User: What is the target, and where does the binder sit?

Reply: It is a phage tail assembly protein from Chromobacterium, possibly just one domain. The binder, a nanobody, sits against a helical stretch and neighbouring strands. All structures and outcomes here come from computation, not measurement.

User: Here are the sequences, each numbered sequentially, without an antibody numbering scheme.

Target: MAVKEYQLSAPIEAHGETLTVLSLSQPTNRQVQEIGMLPYRVSDDGTPQPLPQWCARYIAKSASIPPSSVDQIALHDFNELCWAMVGFFMKPESKP

Starting nanobody: QVQLQESGGGLVQAGGSLRLSCTTSGLTAGILQKSWFRQAPGEEREFVGAIYVPTGRTDYADSVKGRFTISRDNAKNTFYLQMNSLKTEDTAVYYCAASHLYLATEPEEFDYWGQGTQVTVSS

This is the structural model for those sequences.
Amino acid sequence: MAVKEYQLSAPIEAHGETLTVLSLSQPTNRQVQEIGMLPYRVSDDGTPQPLPQWCARYIAKSASIPPSSVDQIALHDFNELCWAMVGFFMKPESKP
Amino acid sequence: QVQLQESGGGLVQAGGSLRLSCTTSGLTAGILQKSWFRQAPGEEREFVGAIYVPTGRTDYADSVKGRFTISRDNAKNTFYLQMNSLKTEDTAVYYCAASHLYLATEPEEFDYWGQGTQVTVSS
Repeated sequence: MAVKEYQLSAPIEAHGETLTVLSLSQPTNRQVQEIGMLPYRVSDDGTPQPLPQWCARYIAKSASIPPSSVDQIALHDFNELCWAMVGFFMKPESKP
Repeated sequence: QVQLQESGGGLVQAGGSLRLSCTTSGLTAGILQKSWFRQAPGEEREFVGAIYVPTGRTDYADSVKGRFTISRDNAKNTFYLQMNSLKTEDTAVYYCAASHLYLATEPEEFDYWGQGTQVTVSS
């Protein structure tokens, strides 16, 4: 998985800079173990559902921004980013 | 397994409009993104646009922004590509595709593809 770019609808402050775009890296196995929880659960029908508290931690690590910067993200962007974190976990390399 | 089928292709004059449909069926749990791609003769498949299943957000390639719109009808398990202000450069086979990934734009990121429908824009 390569880095993905996400255009924010409103800027945030991180590391003393104003950001309008987040560069999202695939979480590493070490980061997953450090957080200790996957960013999603699976519904009875097999559909993944984001767990926002855990997604926030993954967003911070994925975008290399502090947790306080994640709190600044507009709510609809945060929603999209939660799904982006889930997406990083979903692609086995299986083919039809 | 997921099945996708496009419909609505055809011949249209430049400046005209056309709407493509893609019906999805099968085991769709975990599909996060549905997208349109196109392939002109001698070219690679190129991303046209996406609709994100959980949120309904849409994204578009720069070449089609403002002219193409993606929408969906969940009751019919169908999503659409409305193509307006068509140019001869839009002539291609259009494919719908689905992925378990998010923010995907490369063909290799999609595991499920339709058969394609031809769109021909005449001058």

The first step mutates the nanobody's CDR3 with L103D and T105S. L103 lies against target K4 and hydrogen-bonds to it through the backbone, while T105 only grazes K4. What happens?

Reply: Predicted binding is much weaker than for the start, our reference, and no reliable pose emerges. Aspartate may suit this spot poorly despite the nearby lysine, though T105S could contribute.

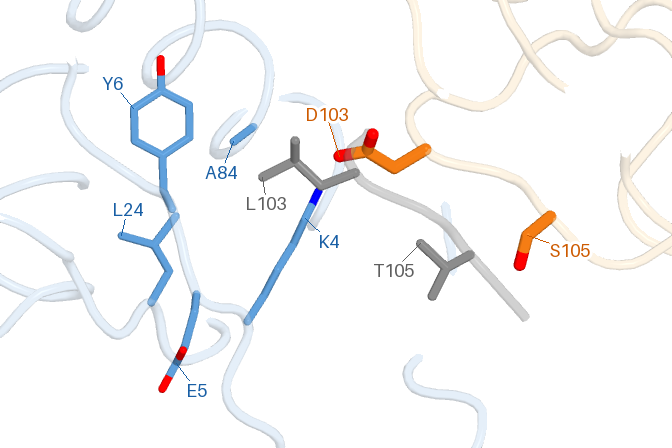
L103D and T105S near K4 and Y6, with old side chains gray, new ones orange and target residues blue. The close-ups each come from a single predicted structure, whose polar contacts are dashed; only those that persist from model to model count as bonds in the text.

User: What about G30R in CDR1 and Y52N in CDR2? G30 skims target G46, T47 and P48; Y52 has no stable contact.

Reply: This ranks worse. R30 reaches target M90 and forms a salt bridge with E93, and N52 grazes E80, but binder L103 loses its hydrogen bond to K4. Either mutation could be responsible.

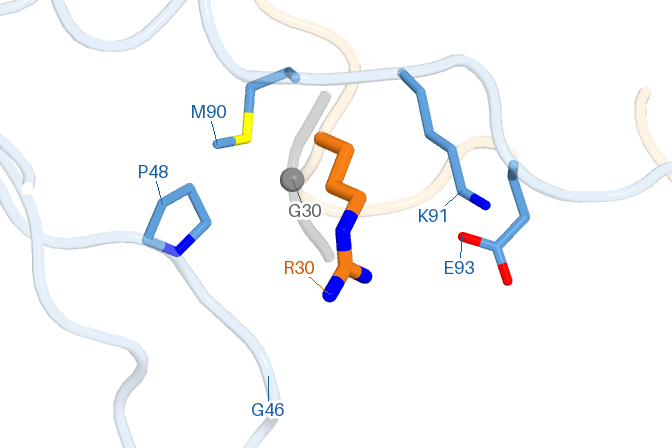
G30R near target M90 and E93.

User: And A104E with F110Q, in CDR3? A104 brushes target K4, and F110 makes no lasting contact.

Reply: The predicted effect is strongly negative. The new residues add no contacts, while binder L103 and E109 lose their hold on K4, which bonds to binder Y102's backbone instead. The loop probably rearranges.

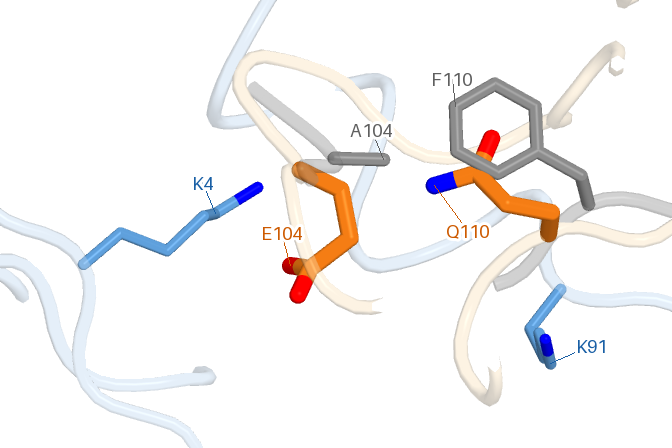
A104E and F110Q with target K4 and K91.

User: Next come L101F and L103R. CDR3's L101 rests on target M1, and L103 on K4.

Reply: The variant is expected to be a far weaker binder, with no dependable pose. Arginine beside K4 may be repelled, or phenylalanine may crowd the loop.

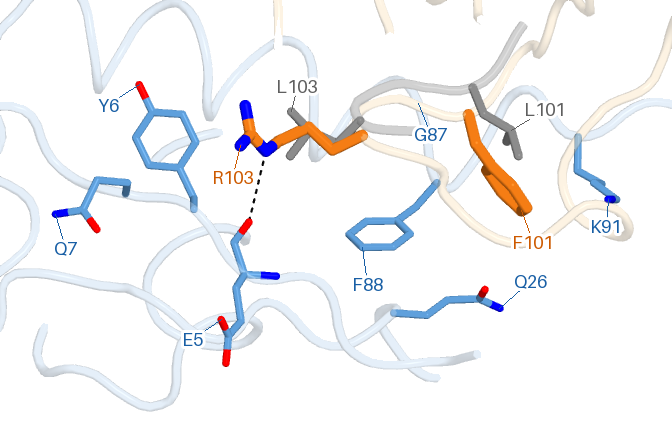
L101F and L103R near target Y6 and F88.

User: How about L103F with D111E? L103 contacts K4, while D111, also in CDR3, grazes target P92 and S94.

Reply: Predicted binding is stronger, so this becomes the reference. F103 keeps the K4 contacts and adds target Y6 and A84, although binder R57 stops packing on Y6. E111 meets P92 and makes a backbone hydrogen bond to K95. The ring plausibly covers more nonpolar surface, but either mutation may help.

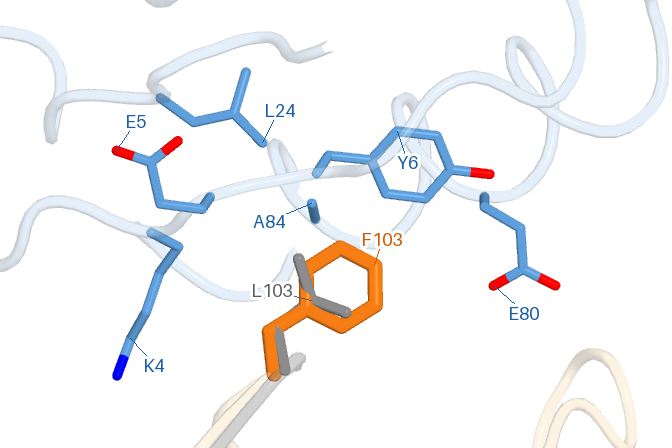
L103F among target K4, Y6 and A84.

User: Then Y102E and Y112F, in CDR3? Y102 hydrogen-bonds to target E80 and lies on W83 and A84; Y112 rests on K95.

Reply: That ranks far worse, and the placement is uncertain. Glutamate probably hurts by removing the ring and putting negative charge near E80, though Y112F isn't tested separately.

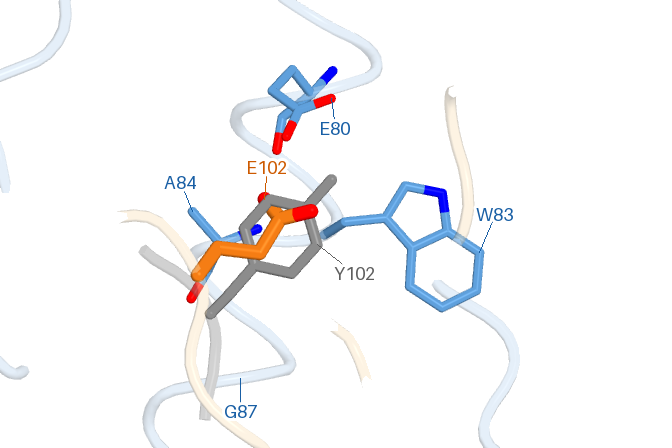
Y102E beside target E80, W83 and A84.

User: What of Y102K with H100Q? Y102 holds E80, W83 and A84, and CDR3's H100 lightly touches target G87 and M90 through P92.

Reply: Predicted binding is much weaker, without a credible pose. Lysine could complement E80's charge, but presumably cannot replace a ring against the helix.

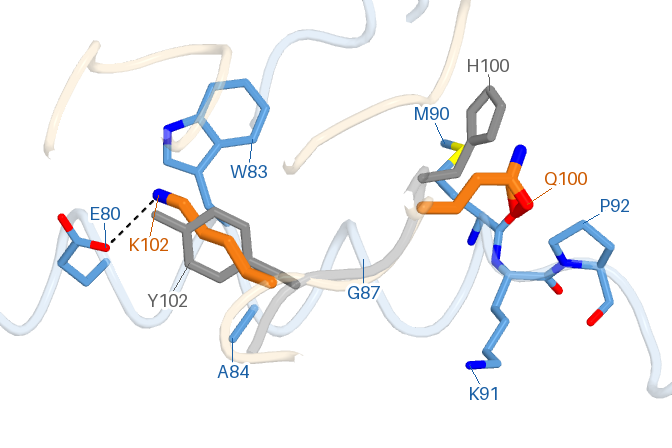
Y102K and H100Q near target E80, W83 and M90.

User: In CDR2, how do P54N and R57Y fare? P54 sits on target W83; R57 hydrogen-bonds to Y6 and lies against E80.

Reply: They rank far worse, and the complex is unresolved. Losing proline may loosen the loop, and losing arginine removes a positive charge beside E80.

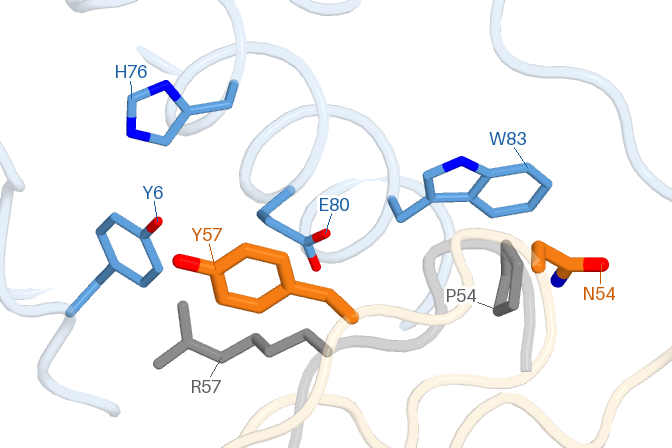
P54N and R57Y near target Y6, E80 and W83.

User: And P54Y with T55Y? P54 meets W83, while T55 touches and hydrogen-bonds to E80.

Reply: The predicted effect is strongly negative, with no trustworthy pose. Adjacent tyrosines may be too bulky where small residues meet the helix.

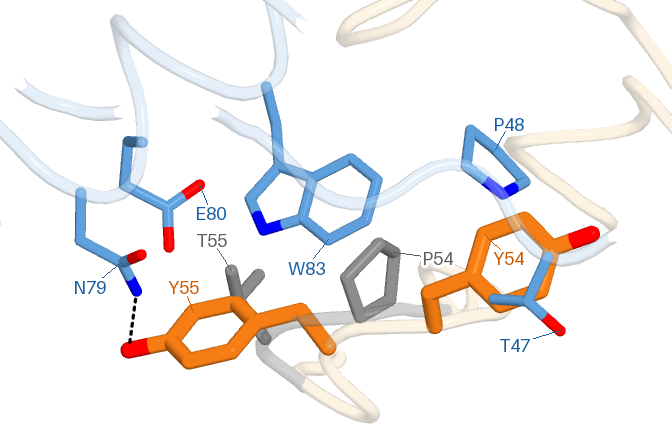
P54Y and T55Y near target E80 and W83.

User: What about L32I in CDR1 with P54A? Both original residues lean on target W83.

Reply: This is expected to be a much weaker binder, and it finds no clear pose. Both replacements stay nonpolar, so shape may matter around W83.

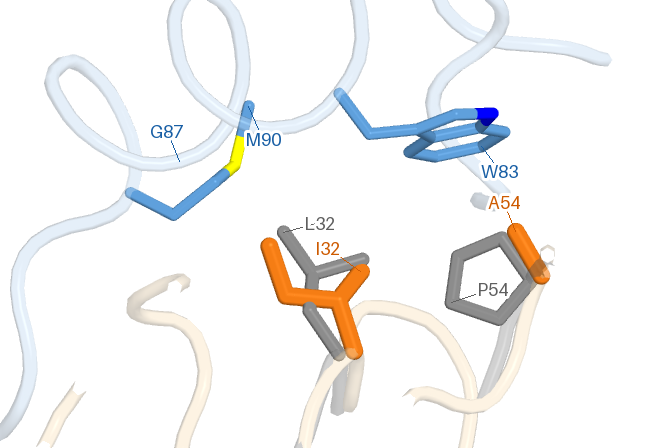
L32I and P54A around target W83.

User: Next, R57I and A104L. R57 contacts target Y6 and E80; A104 brushes K4.

Reply: The pair ranks far worse and cannot be placed reliably. Isoleucine lacks arginine's charge and hydrogen bonding, a possible cause, though leucine might also disturb CDR3.

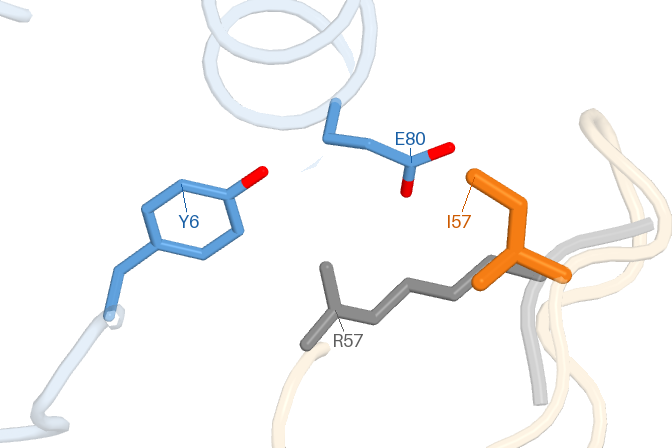
R57I near target Y6 and E80.

User: And G30R with H100Y? G30 now grazes target P48, and H100 skims G87 and M90 through P92.

Reply: Predicted binding is much stronger, making this the reference. R30 lies on M90 and hydrogen-bonds to its backbone, while Y100 covers M90, K91 and P92. Binder L32 gains V86 and M90, and T55 gains W83, although T55 and R57 lose their hydrogen bonds. Enclosing the helix end probably helps. G30R ranks worse alongside Y52N, so its value may depend on context.

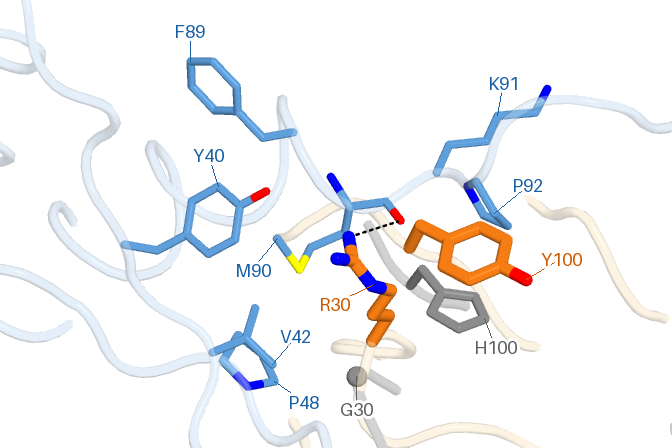
G30R and H100Y around target M90, K91 and P92.

User: How about L32K with R57Y? L32 now touches target W83, V86 and M90, and R57 touches E80.

Reply: Predicted binding is far weaker, with no settled pose. Lysine would bring charge into a hydrophobic patch, a likely cost besides any from R57Y.

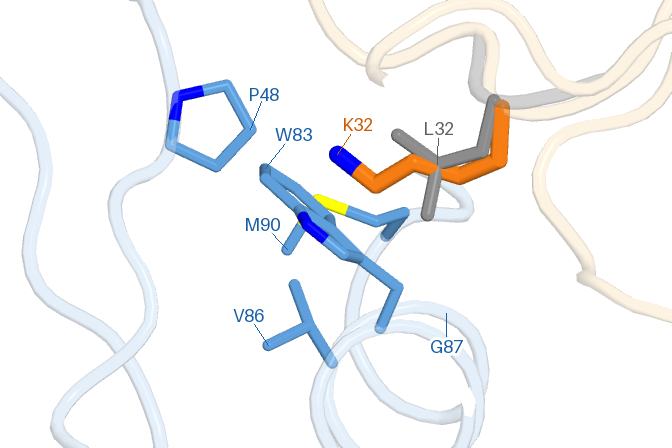
L32K, overlaid on the reference pose, near target W83, V86 and M90.

User: What about Y102K and F103T? Y102 engages target E80, W83 and A84; F103 rests on Y6 and A84.

Reply: They rank far worse, leaving the pose uncertain. Removing both rings probably strips away much of CDR3's packing.

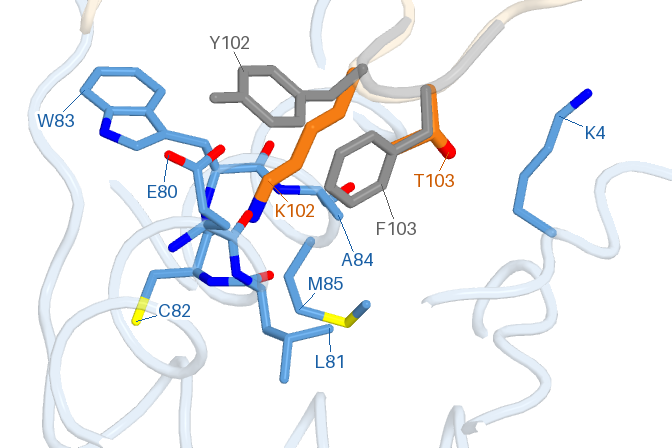
Y102K and F103T, overlaid on the reference pose, near target E80, W83 and A84.

User: Then L32M and L101H? L32 contacts W83, V86 and M90, and L101 now lies on target F88.

Reply: The predicted effect is about neutral, so the reference stays. M32 keeps W83 and M90 and trades V86 for G87, while H101 only brushes G87 and K91. Binder T55 and R57 regain their hydrogen bonds. Methionine seems a workable hydrophobic substitute, though gains and losses could be cancelling.

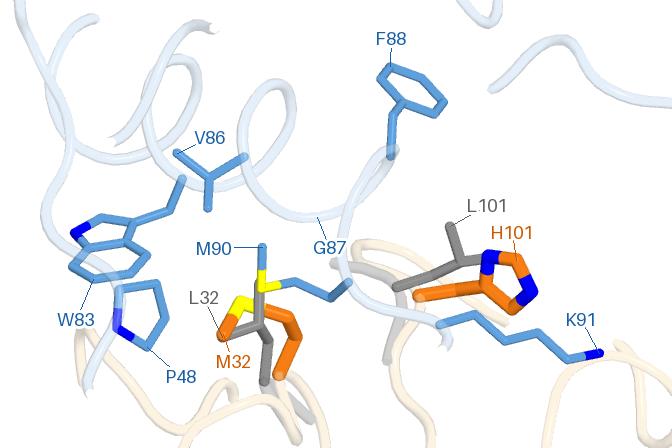
L32M and L101H near target W83, F88 and M90.

User: And Y102D with F103G, replacing the rings on target E80, W83, A84 and Y6?

Reply: Expect a much weaker binder, with no convincing pose. Aspartate may repel E80, and glycine offers no side chain for packing.

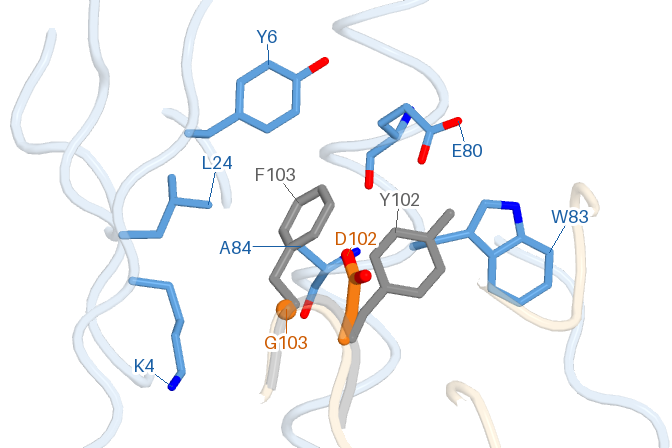
Y102D and F103G, overlaid on the reference pose, near target Y6, E80 and W83.

User: What about Y102N and F103Y, at those same contacts?

Reply: This too ranks far worse and lacks a reliable pose. Position 103 stays aromatic, which points toward the lost ring at 102, but the added hydroxyl could also interfere.

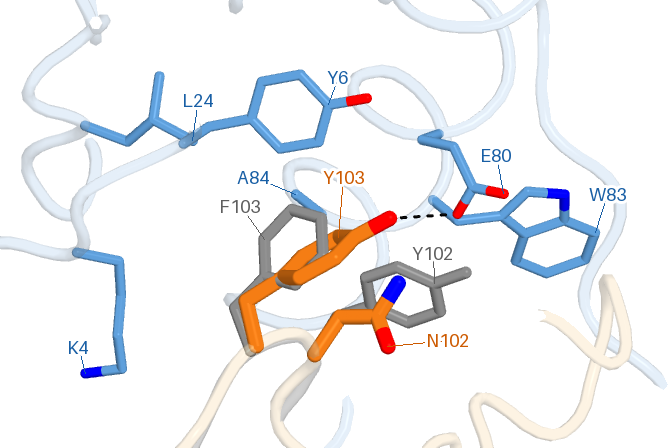
Y102N and F103Y near target Y6, W83 and A84.

User: How do L32S and R57Y fare? L32 lies on W83, V86 and M90, and R57 on E80.

Reply: Predicted binding is much weaker. Y57 touches E80 and hydrogen-bonds to target H76, and binder F103 gains K4 and L24, but S32 merely grazes G87. Lost hydrophobic packing is a likely cause, though every variant carrying R57Y ranks far worse.

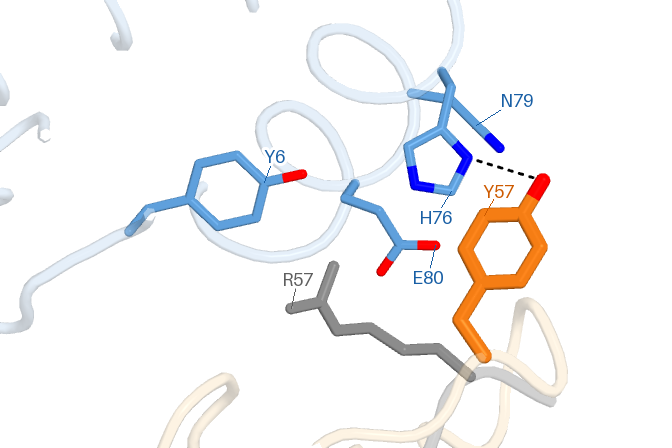
R57Y near target H76 and E80.

User: And R30Y with E109W? R30 hydrogen-bonds to target M90's backbone, and CDR3's E109 forms a salt bridge with K4.

Reply: The predicted effect is strongly negative. Y30 contacts V42, P48 and M90, and W109 contacts A2 and K4, but both polar links vanish. Binder L32 also loses M90, and T55 loses W83. The added packing apparently cannot compensate.

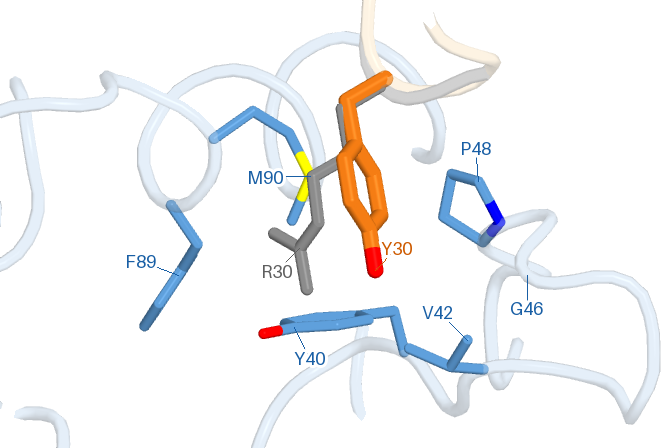
R30Y near target V42, P48 and M90.

User: Which design comes out best?

Reply: The one carrying G30R, H100Y, L103F and D111E. It ranks far better than the start and has a confidently predicted interface.

Final nanobody: QVQLQESGGGLVQAGGSLRLSCTTSGLTARILQKSWFRQAPGEEREFVGAIYVPTGRTDYADSVKGRFTISRDNAKNTFYLQMNSLKTEDTAVYYCAASYLYFATEPEEFEYWGQGTQVTVSS

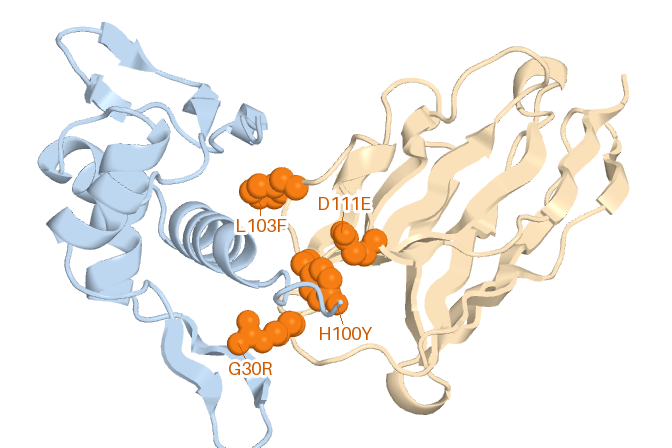
The final complex, target pale blue and binder pale orange, with mutated side chains as orange spheres.

User: So what does this target want from a binder?

Reply: The predictions favor close packing along its helix from E80 to M90, though paired mutations leave individual contributions uncertain. On the binder, they favor tyrosine at 102 for target E80, W83 and A84, phenylalanine at 103 for Y6 and A84, and tyrosine at 100 for M90 through P92. Around W83, they favor leucine or perhaps methionine at 32, with compact P54 and T55.

Binder charges appear useful at the edges: R30 at M90's backbone, R57 beside E80, and E109 and E111 in salt bridges with K4 and K91. The predictions disfavor charged or small polar residues at 32, 102 and 103, bulky rings in place of P54 and T55, and trading those edge charges for nonpolar bulk.